The target is a response regulatory domain-containing protein from an unclassified Halobacteriovorax.

Target sequence: MKFSGKMVLVVDDDERFIRLMKLYLEELDLIVESCESLKETYEVLDTYSPDLVLLDLNMTNEFGGEFLVLRNENKKLKKIPVCICSANQDYMIAKTVIDLGVNDYIVKPVEKDLLLKKVSKILKRSEV

Starting nanobody, numbered sequentially along the chain: EVQLVESGGGLVQAGGSLRLSCVASGISSRLILMAWYRQPPGNERDWVATIYKDDTEYADSVKGRFTVSRDNAKNTLYLQMNSLEPEDTATYYCWDYFFRIWGQGTLVTVSS

This is the structural model for those sequences.
């Protein structure tokens, strides 16, 4: 299934991971943009609204979950679907971010077919 | 900005009890996912306990002796420490996982 014209924002400070996500998501004909920090992410989201945020939890000097807290207090940002993509396997952290209303959670390392399936599912729901 | 201030530390005899407090301040403080850590003299910080809503987890070394709780109306996190042992001697820190903020610490000394 193709999602031409839709945009995914990848928030992750790992350049190799960002390149991998761009490669994988091209198969869905998605526009892929990236941010390497939460500060950059907030600046970008002031300018435009992506159709999905692919969010890493463990970035240098930052916890990506902070974004979820602030997102849930902002009516505009709360409408944007979020999928977590993180190496974190801590049960309490995972439970907490799910309770904060993320749309899905993917544990790194990311398998292409699983990524495309989960992203496609999220983007189909937002079309309805 | 969020700030965390611990208090309640002091000198106590083995077998005694202490209650530590961590007061959060700032517009964004929510006490969503909070933890207690401790740093024994000359050592690294060790995880003690984590709390999210009513869910708690404890390090094996403190399980059954320590209880973490919170009072959202006061923006305060508590650590009730019972049956203290000399090995519990450390500076205790609260940690806000979402904003990655440490408190300044409160020293607990357990004498034998």
């Amino acid at each position: 299934m193709k999602f031409s014209g839709k945009m995914v924002l990848v928030v992750d400070d790992d350049e190799r991971f960002i390149r991998l996500m761009k490669l994988y998501l091209e198969e869905l004909d998605l526009i892929v943009e990236s941010c390497e920090s939460l500060k950059e992410t907030y600046e970008v989201l002031d300018t435009y609204s992506p159709d999905l945020v692919l969010l890493d939890l463990n970035m240098t000097n930052e916890f990506g979950g902070e974004f979820l807290v602030l997102r849930n207090e902002n009516k505009k940002l709360k409408k944007i679907p979020v999928c977590i993509c993180s190496a974190n396997q801590d049960y309490m952290i995972a439970k907490t971010v799910i309770d904060l209303g993320v749309n899905d959670y993917i544990v790194k390392p990311v398998e292409k077919d699983l990524l495309l399936k989960k992203v496609s599912k999220i983007l189909k729901r937002s079309e309805v | 900005e969020v700030q965390l201030v611990e208090s309640g530390g002091g000198l106590v005899q083995a077998g005694g009890s202490l209650r530590l407090s961590c007061v959060a301040s700032g517009i964004s403080s929510r006490l969503i996912l909070m933890a207690w850590y401790r740093q024994p003299p000359g050592n690294e910080r060790d995880w003690v306990a984590t709390i999210y809503k009513d869910d708690t987890e404890y390090a094996d070394s403190v399980k059954g002796r320590f209880t973490v709780s919170r009072d959202n109306a006061k923006n305060t996190l508590y650590l009730q420490m019972n049956s203290l042992e000399p090995e519990d001697t450390a500076t205790y820190y609260c940690w806000d996982y979402f904003f990655r903020i440490w408190g300044q610490g409160t020293l607990v000394t357990v004498s034998s």

Every structure and binding effect described here comes from computation, and none has been measured.

Once F98H is made in CDR3, the binder is predicted to hold the target more loosely than the starting nanobody, which serves as the reference. Histidine puts a smaller, more polar ring in place of phenylalanine. Neither molecule settles into a reliable position on the target, so no contact can account for the difference.

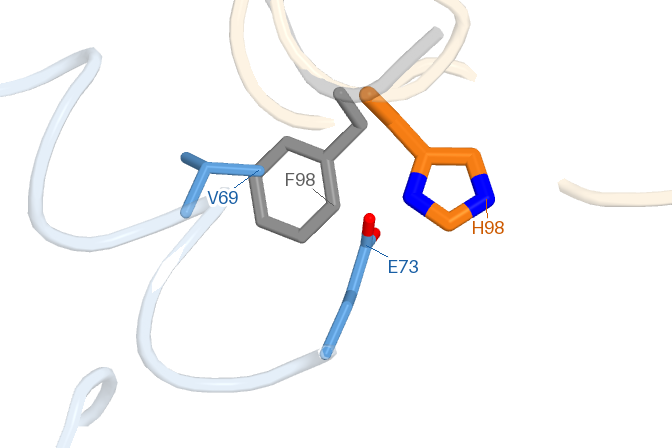
F98H near target V69 and E73, with the old binder laid onto the new pose and, as in every close-up, the old side chain gray, the new one orange and target residues blue. These views use one predicted model apiece and draw its polar contacts as dashes; the text goes by what most predictions agree on, which may be fewer bonds.

With K53Y+R100H, the binder is expected to bind less tightly. The pair trades positively charged side chains in CDR2 and CDR3 for largely neutral rings. The binding mode remains uncertain, and the loss cannot be assigned to either substitution.

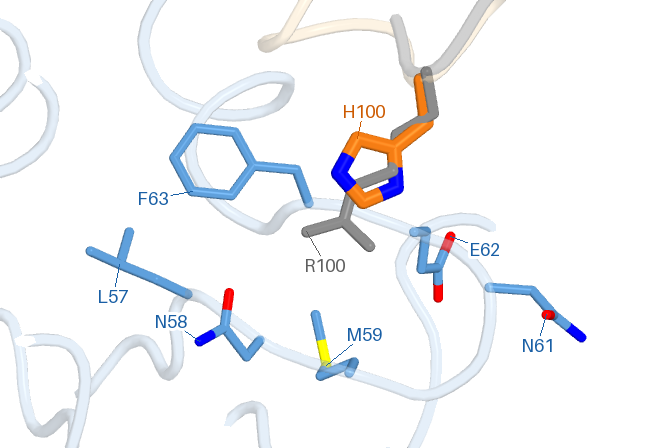
R100H with target L57, N58, M59, N61, E62 and F63.

L33F+F98I may leave the binder less potent than the reference in predicted binding. CDR1 gains an aromatic ring while CDR3 exchanges one for a branched aliphatic side chain. Both positions stay hydrophobic, but there is still no dependable complex in which to judge their fit.

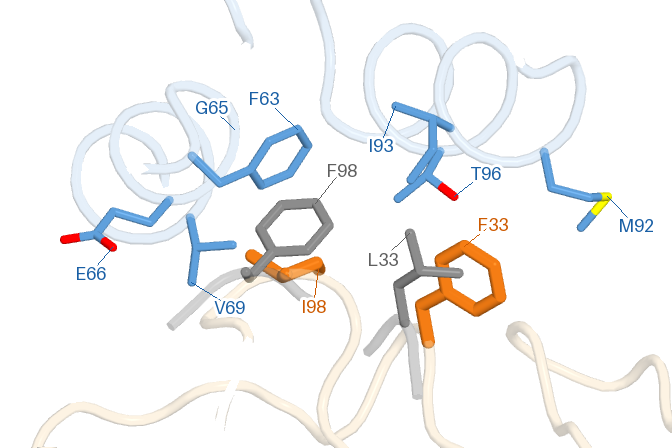
F98I and L33F with target F63, G65, E66, V69, M92, I93 and T96.

Predicted binding strength for Y52I+F98R seems lower than for the reference. This design removes rings from CDR2 and CDR3 and puts a positive charge at binder position 98. Its placement is also unresolved, so the cause is unknown, and the starting nanobody remains the reference.

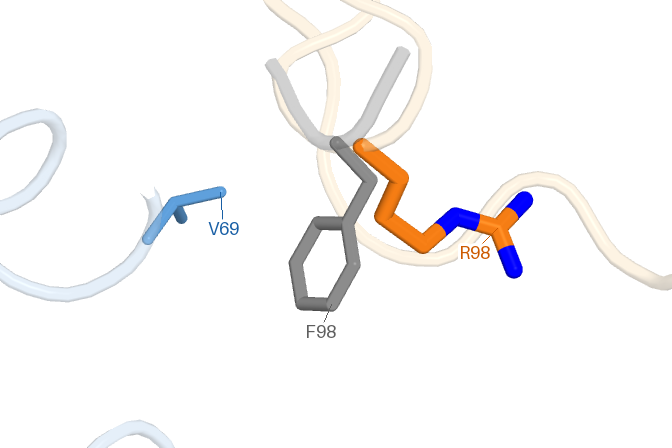
F98R near target V69, with the old binder laid onto the new pose.

Next to the reference, Y52S+F98L is predicted to bind the target far better. A defined complex now appears. Binder L98 rests against target F63 and G65, while binder S52 grazes M92 and T96 on a target helix. Glycine has no side chain, so G65 offers a surface that a nonpolar group can approach closely. Removing two bulky rings may let the loops seat themselves, although the share due to each substitution is unknown. This design becomes the reference.

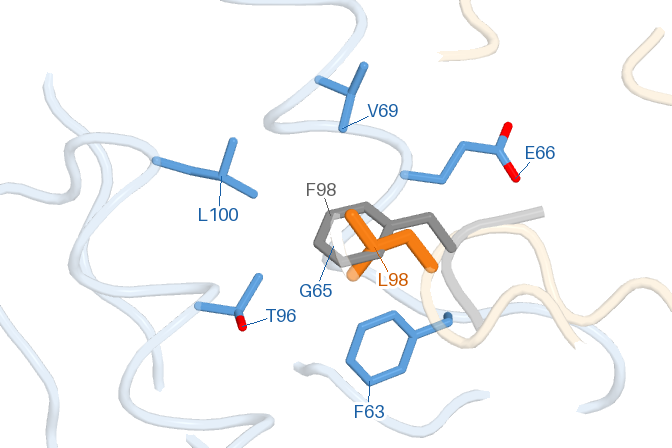
F98L with target F63, G65, E66, V69, T96 and L100.

With L33M+L98M applied, modelled binding is enhanced. In CDR1, M33 keeps the leucine's contacts with target M92 and I93 and adds T96. In CDR3, M98 keeps target F63 and G65 and extends to V69. Methionine is longer and more flexible than leucine, which could help it follow this mostly nonpolar surface, but a joint gain does not show that both substitutions help. Both are carried into the new reference.

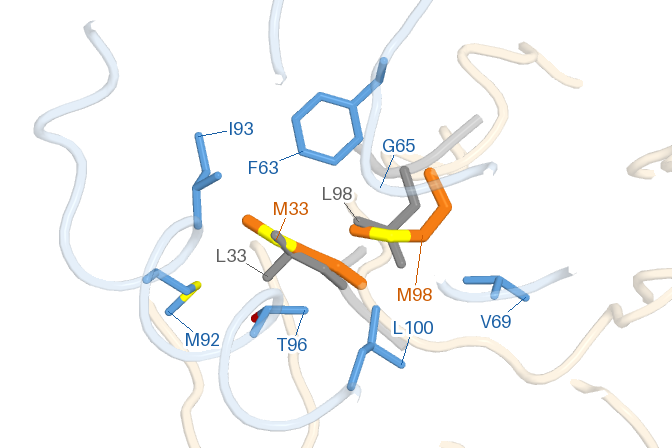
L98M and L33M with target F63, G65, V69, M92, I93, T96 and L100.

Once M98I is introduced, the binder is predicted to bind about as before. Isoleucine stays against target F63 but exchanges G65 and V69 for E66, and the neighboring binder F99 loses touch with target V69 and L70. The contacts do not explain why these losses cost so little. With no clear gain, the reference keeps M98.

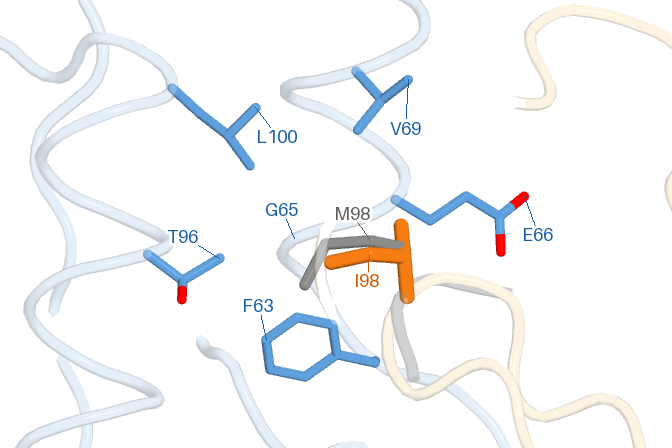
M98I with target F63, G65, E66, V69, T96 and L100.

With I27L+S52H, the binder is expected to bind much less tightly, and its position on the target becomes uncertain. In the reference, I27 in CDR1 makes no lasting contact, whereas S52 lies against target M92. A histidine ring may crowd that spot, which would fit the lack of a defined complex in the designs carrying tyrosine or isoleucine there. An effect of I27L on loop shape cannot be excluded.

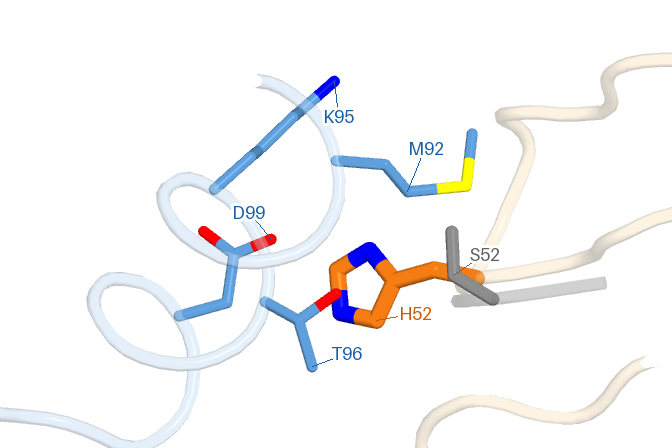
S52H with target M92, K95, T96 and D99.

R30Y may weaken the binder's predicted hold relative to the reference. R30 in CDR1 forms a salt bridge with target E73, while the uncharged tyrosine finds no stable partner. Binder S29 picks up a hydrogen bond to E73, and the backbone of binder M98 gains one to the backbone of target E66. These apparently do not make up for the lost charge pair.

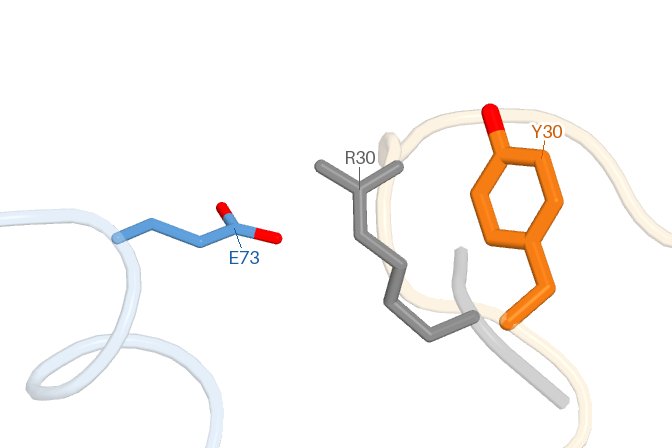
R30Y with target E73.

Computed binding strength for T56N+Y97V seems lower than for the reference. Position 56 in CDR2 only brushes target M92 before and after, and position 97 in CDR3 likewise stays at the edge of target F63. Binder D55 even gains a contact with target K95. The contacts therefore leave the decline unexplained, though either substitution could alter how its loop is supported.

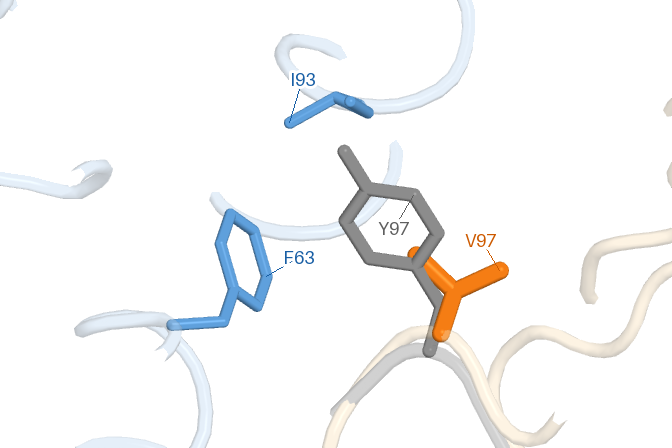
Y97V with target F63 and I93.

Next to the reference, F99M+R100G is predicted to bind worse. Binder F99 lies across target E66, V69 and L70, and methionine keeps only the first two. Binder R100 hydrogen-bonds to target N58 and the backbone of E62 while lying along E62 and F63, and glycine retains none of this. Binder M98 gains a backbone hydrogen bond with target E66 and a contact with T96. Losing arginine's reach and hydrogen-bond donors is a plausible cost, but it cannot be separated from losing the ring.

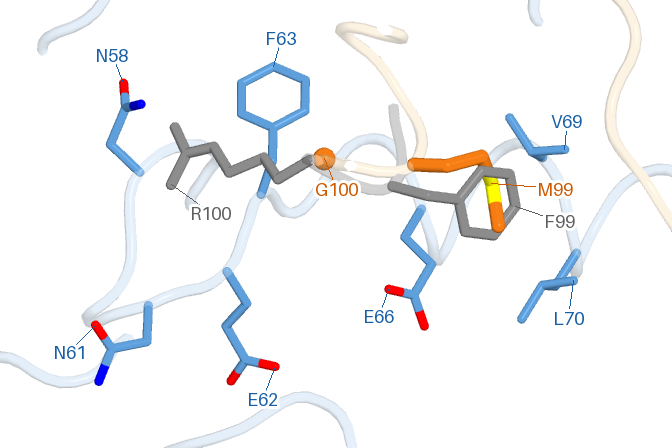
R100G and F99M with target N58, N61, E62, F63, E66, V69 and L70.

With S52G+Y97L applied, predicted binding is reduced. Binder L97 sits against target F63 and I93, a fuller contact than the tyrosine's light touch on F63, while G52 keeps only a marginal contact with target M92. Glycine may leave a gap and loosen CDR2, which would suggest that position 52 needs a small side chain and does less well with none. The pair does not isolate that effect.

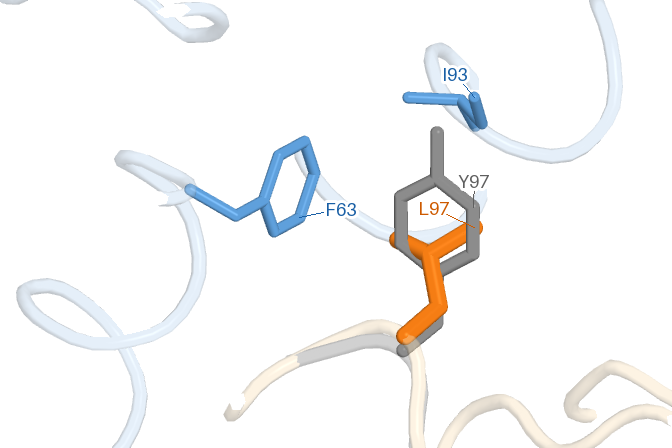
Y97L with target F63 and I93.

Once F99Y is made, the binder is predicted to hold the target far more loosely. The phenylalanine's contacts with target E66, V69 and L70 give way to a complex that cannot be placed reliably. The only addition is a hydroxyl group, so the likely inference is that this site lacks either the room or a hydrogen-bond partner for a polar tip on the ring.

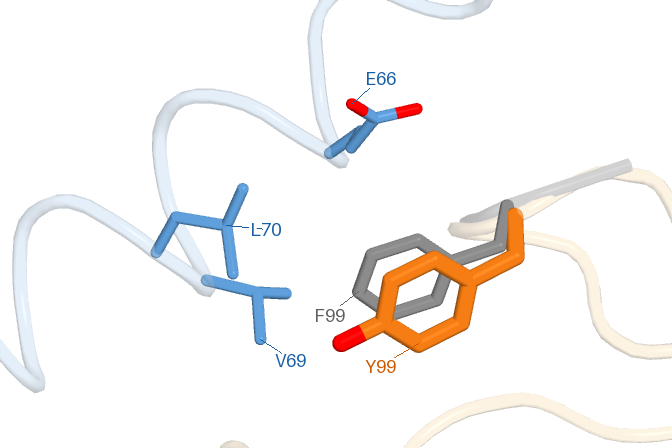
F99Y with target E66, V69 and L70, the variant laid onto the earlier design's pose.

With R30Y+Y97M, the binder is expected to bind about as tightly as the reference. The salt bridge to target E73 is again lost, but binder M97 settles against target F63 and I93. Since R30Y alone is unfavorable, Y97M appears to compensate, perhaps through better nonpolar contact. Leucine reaches the same residues in a design that fares worse, though with S52G alongside it. The reference is unchanged.

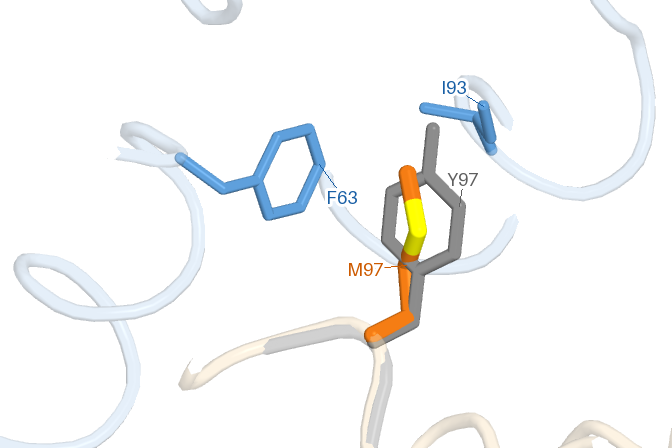
Y97M with target F63 and I93.

T56N+F99Y may make the binder less potent than the reference in modelled binding. The nanobody adopts a different pose, in which neither new residue keeps a consistent contact. Position 56 loses its slight touch on target M92, and position 99 leaves target E66, V69 and L70. This agrees with tyrosine fitting the original site poorly, although the contacts do not show why the decline is milder than with F99Y alone.

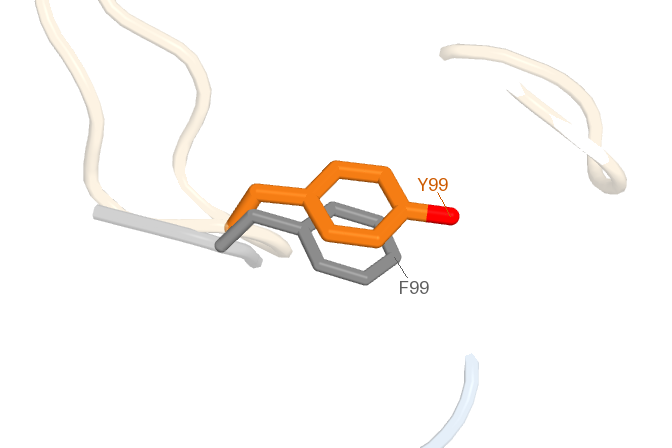
F99Y with the old binder laid onto the new pose, where no target residue is close enough to be drawn.

Predicted binding strength for D55S+E57V seems far lower than for the reference, and no dependable pose remains. Both acidic CDR2 residues lie against target M92 in the reference. Their replacements remove two negative charges and change the shape of the surface around that methionine. Packing, charge or loop conformation could be responsible, and neither substitution is tested alone.

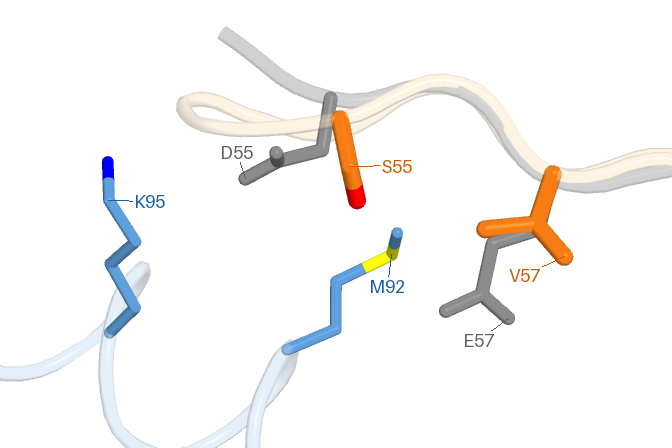
E57V and D55S with target M92 and K95, the variant laid onto the earlier design's pose.

Next to the reference, D54S+M98L is predicted to bind far worse, again without a settled position. D54 in CDR2 forms a salt bridge with target K95, despite sitting near the like-charged target D99, and binder M98 touches target F63, G65 and V69. Leucine at 98 supports a defined complex in the Y52S+F98L design, so suspicion falls on the lost salt bridge. That earlier design has L33, however, and the comparison is imperfect.

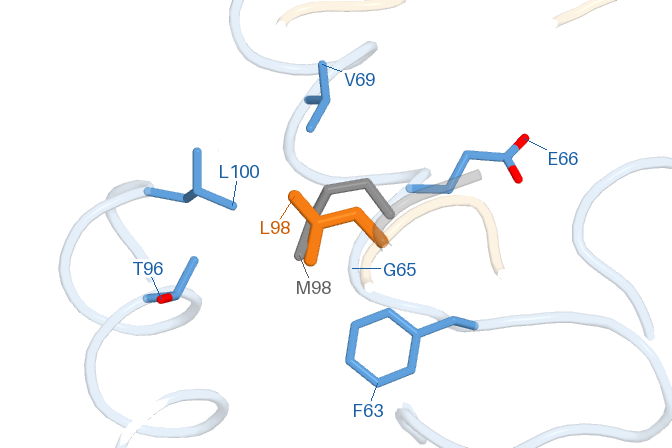
M98L with target F63, G65, E66, V69, T96 and L100.

With M33L applied, computed binding is enhanced. The restored leucine keeps target M92 and I93 but gives up T96, and binder M98 loses target V69. Binder R30 now contacts V69, while binder E57 comes close to the like-charged target D90. These shifts do not clearly explain the gain, though the less flexible leucine may fit M92 and I93 more snugly. This design becomes the reference. It differs from the Y52S+F98L design only by methionine at 98, so the earlier benefit of L33M+L98M appears to come from L98M.

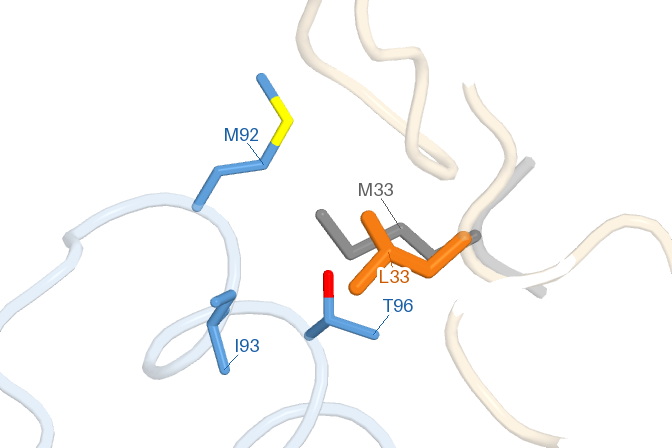
M33L with target M92, I93 and T96.

Once F99L is made, the binder is predicted to bind much more loosely. Leucine keeps target E66 but no longer reaches V69 or L70, and a new salt bridge from binder R30 to E66 does not offset the change. Similar contacts are lost at little cost with M98I, so the size and flat shape of the ring may matter beyond the particular residues it touches. The reference keeps F99.

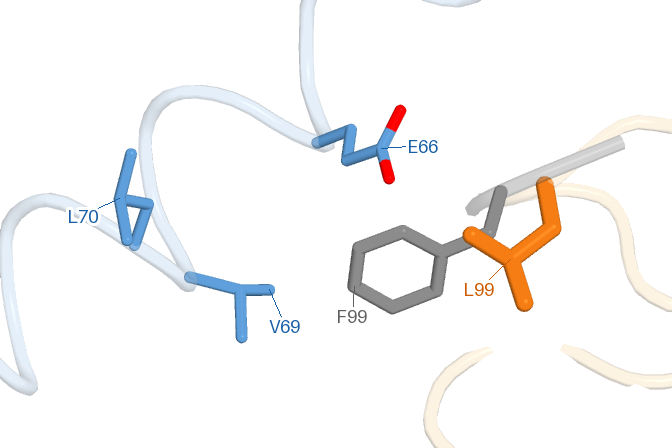
F99L with target E66, V69 and L70.

The best design overall is the reference established by M33L, which amounts to Y52S+F98M on the starting nanobody. It is predicted to bind far better than the start, with moderate confidence in the modelled interface.

Its sequence is: EVQLVESGGGLVQAGGSLRLSCVASGISSRLILMAWYRQPPGNERDWVATISKDDTEYADSVKGRFTVSRDNAKNTLYLQMNSLEPEDTATYYCWDYMFRIWGQGTLVTVSS

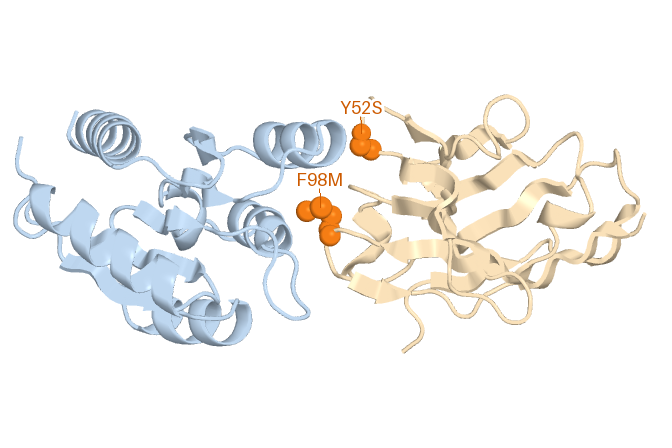
The whole final complex, with the target pale blue, the binder pale orange and the side chains that differ from the start as orange spheres.

The predictions favor a binder that covers two largely nonpolar patches and pairs charges around them. On the patch formed by target F63, G65, V69 and L70, CDR3 does best with phenylalanine at 99 and an aliphatic side chain at 98, where methionine is preferred to leucine and isoleucine is tolerated. Binder I32 adds a contact with V69. Binder Y97 spans target F63 and I93 in the final complex, and methionine there is a promising alternative not tested alone. On the patch formed by target M92 and I93, the predictions favor leucine at binder position 33 and a small serine at 52, with binder T50, D55 and E57 also surrounding M92.

Around these patches, the favored design pairs binder R30 with target E73, binder D54 and D55 with target K95, and binder R100 with target N58 and the E62 backbone. Only R30 is tested by a single substitution, so the case for the others rests on their contacts and on paired changes. Binder D54 and E57 also sit near target D99 and D90, which calls for caution in adding more negative charge. The clearest substitutions to avoid are tyrosine and leucine at 99. Less directly, the predictions also argue against bulk or glycine at 52, stripping the acidic residues from CDR2, and giving up either interface arginine without a compensating gain.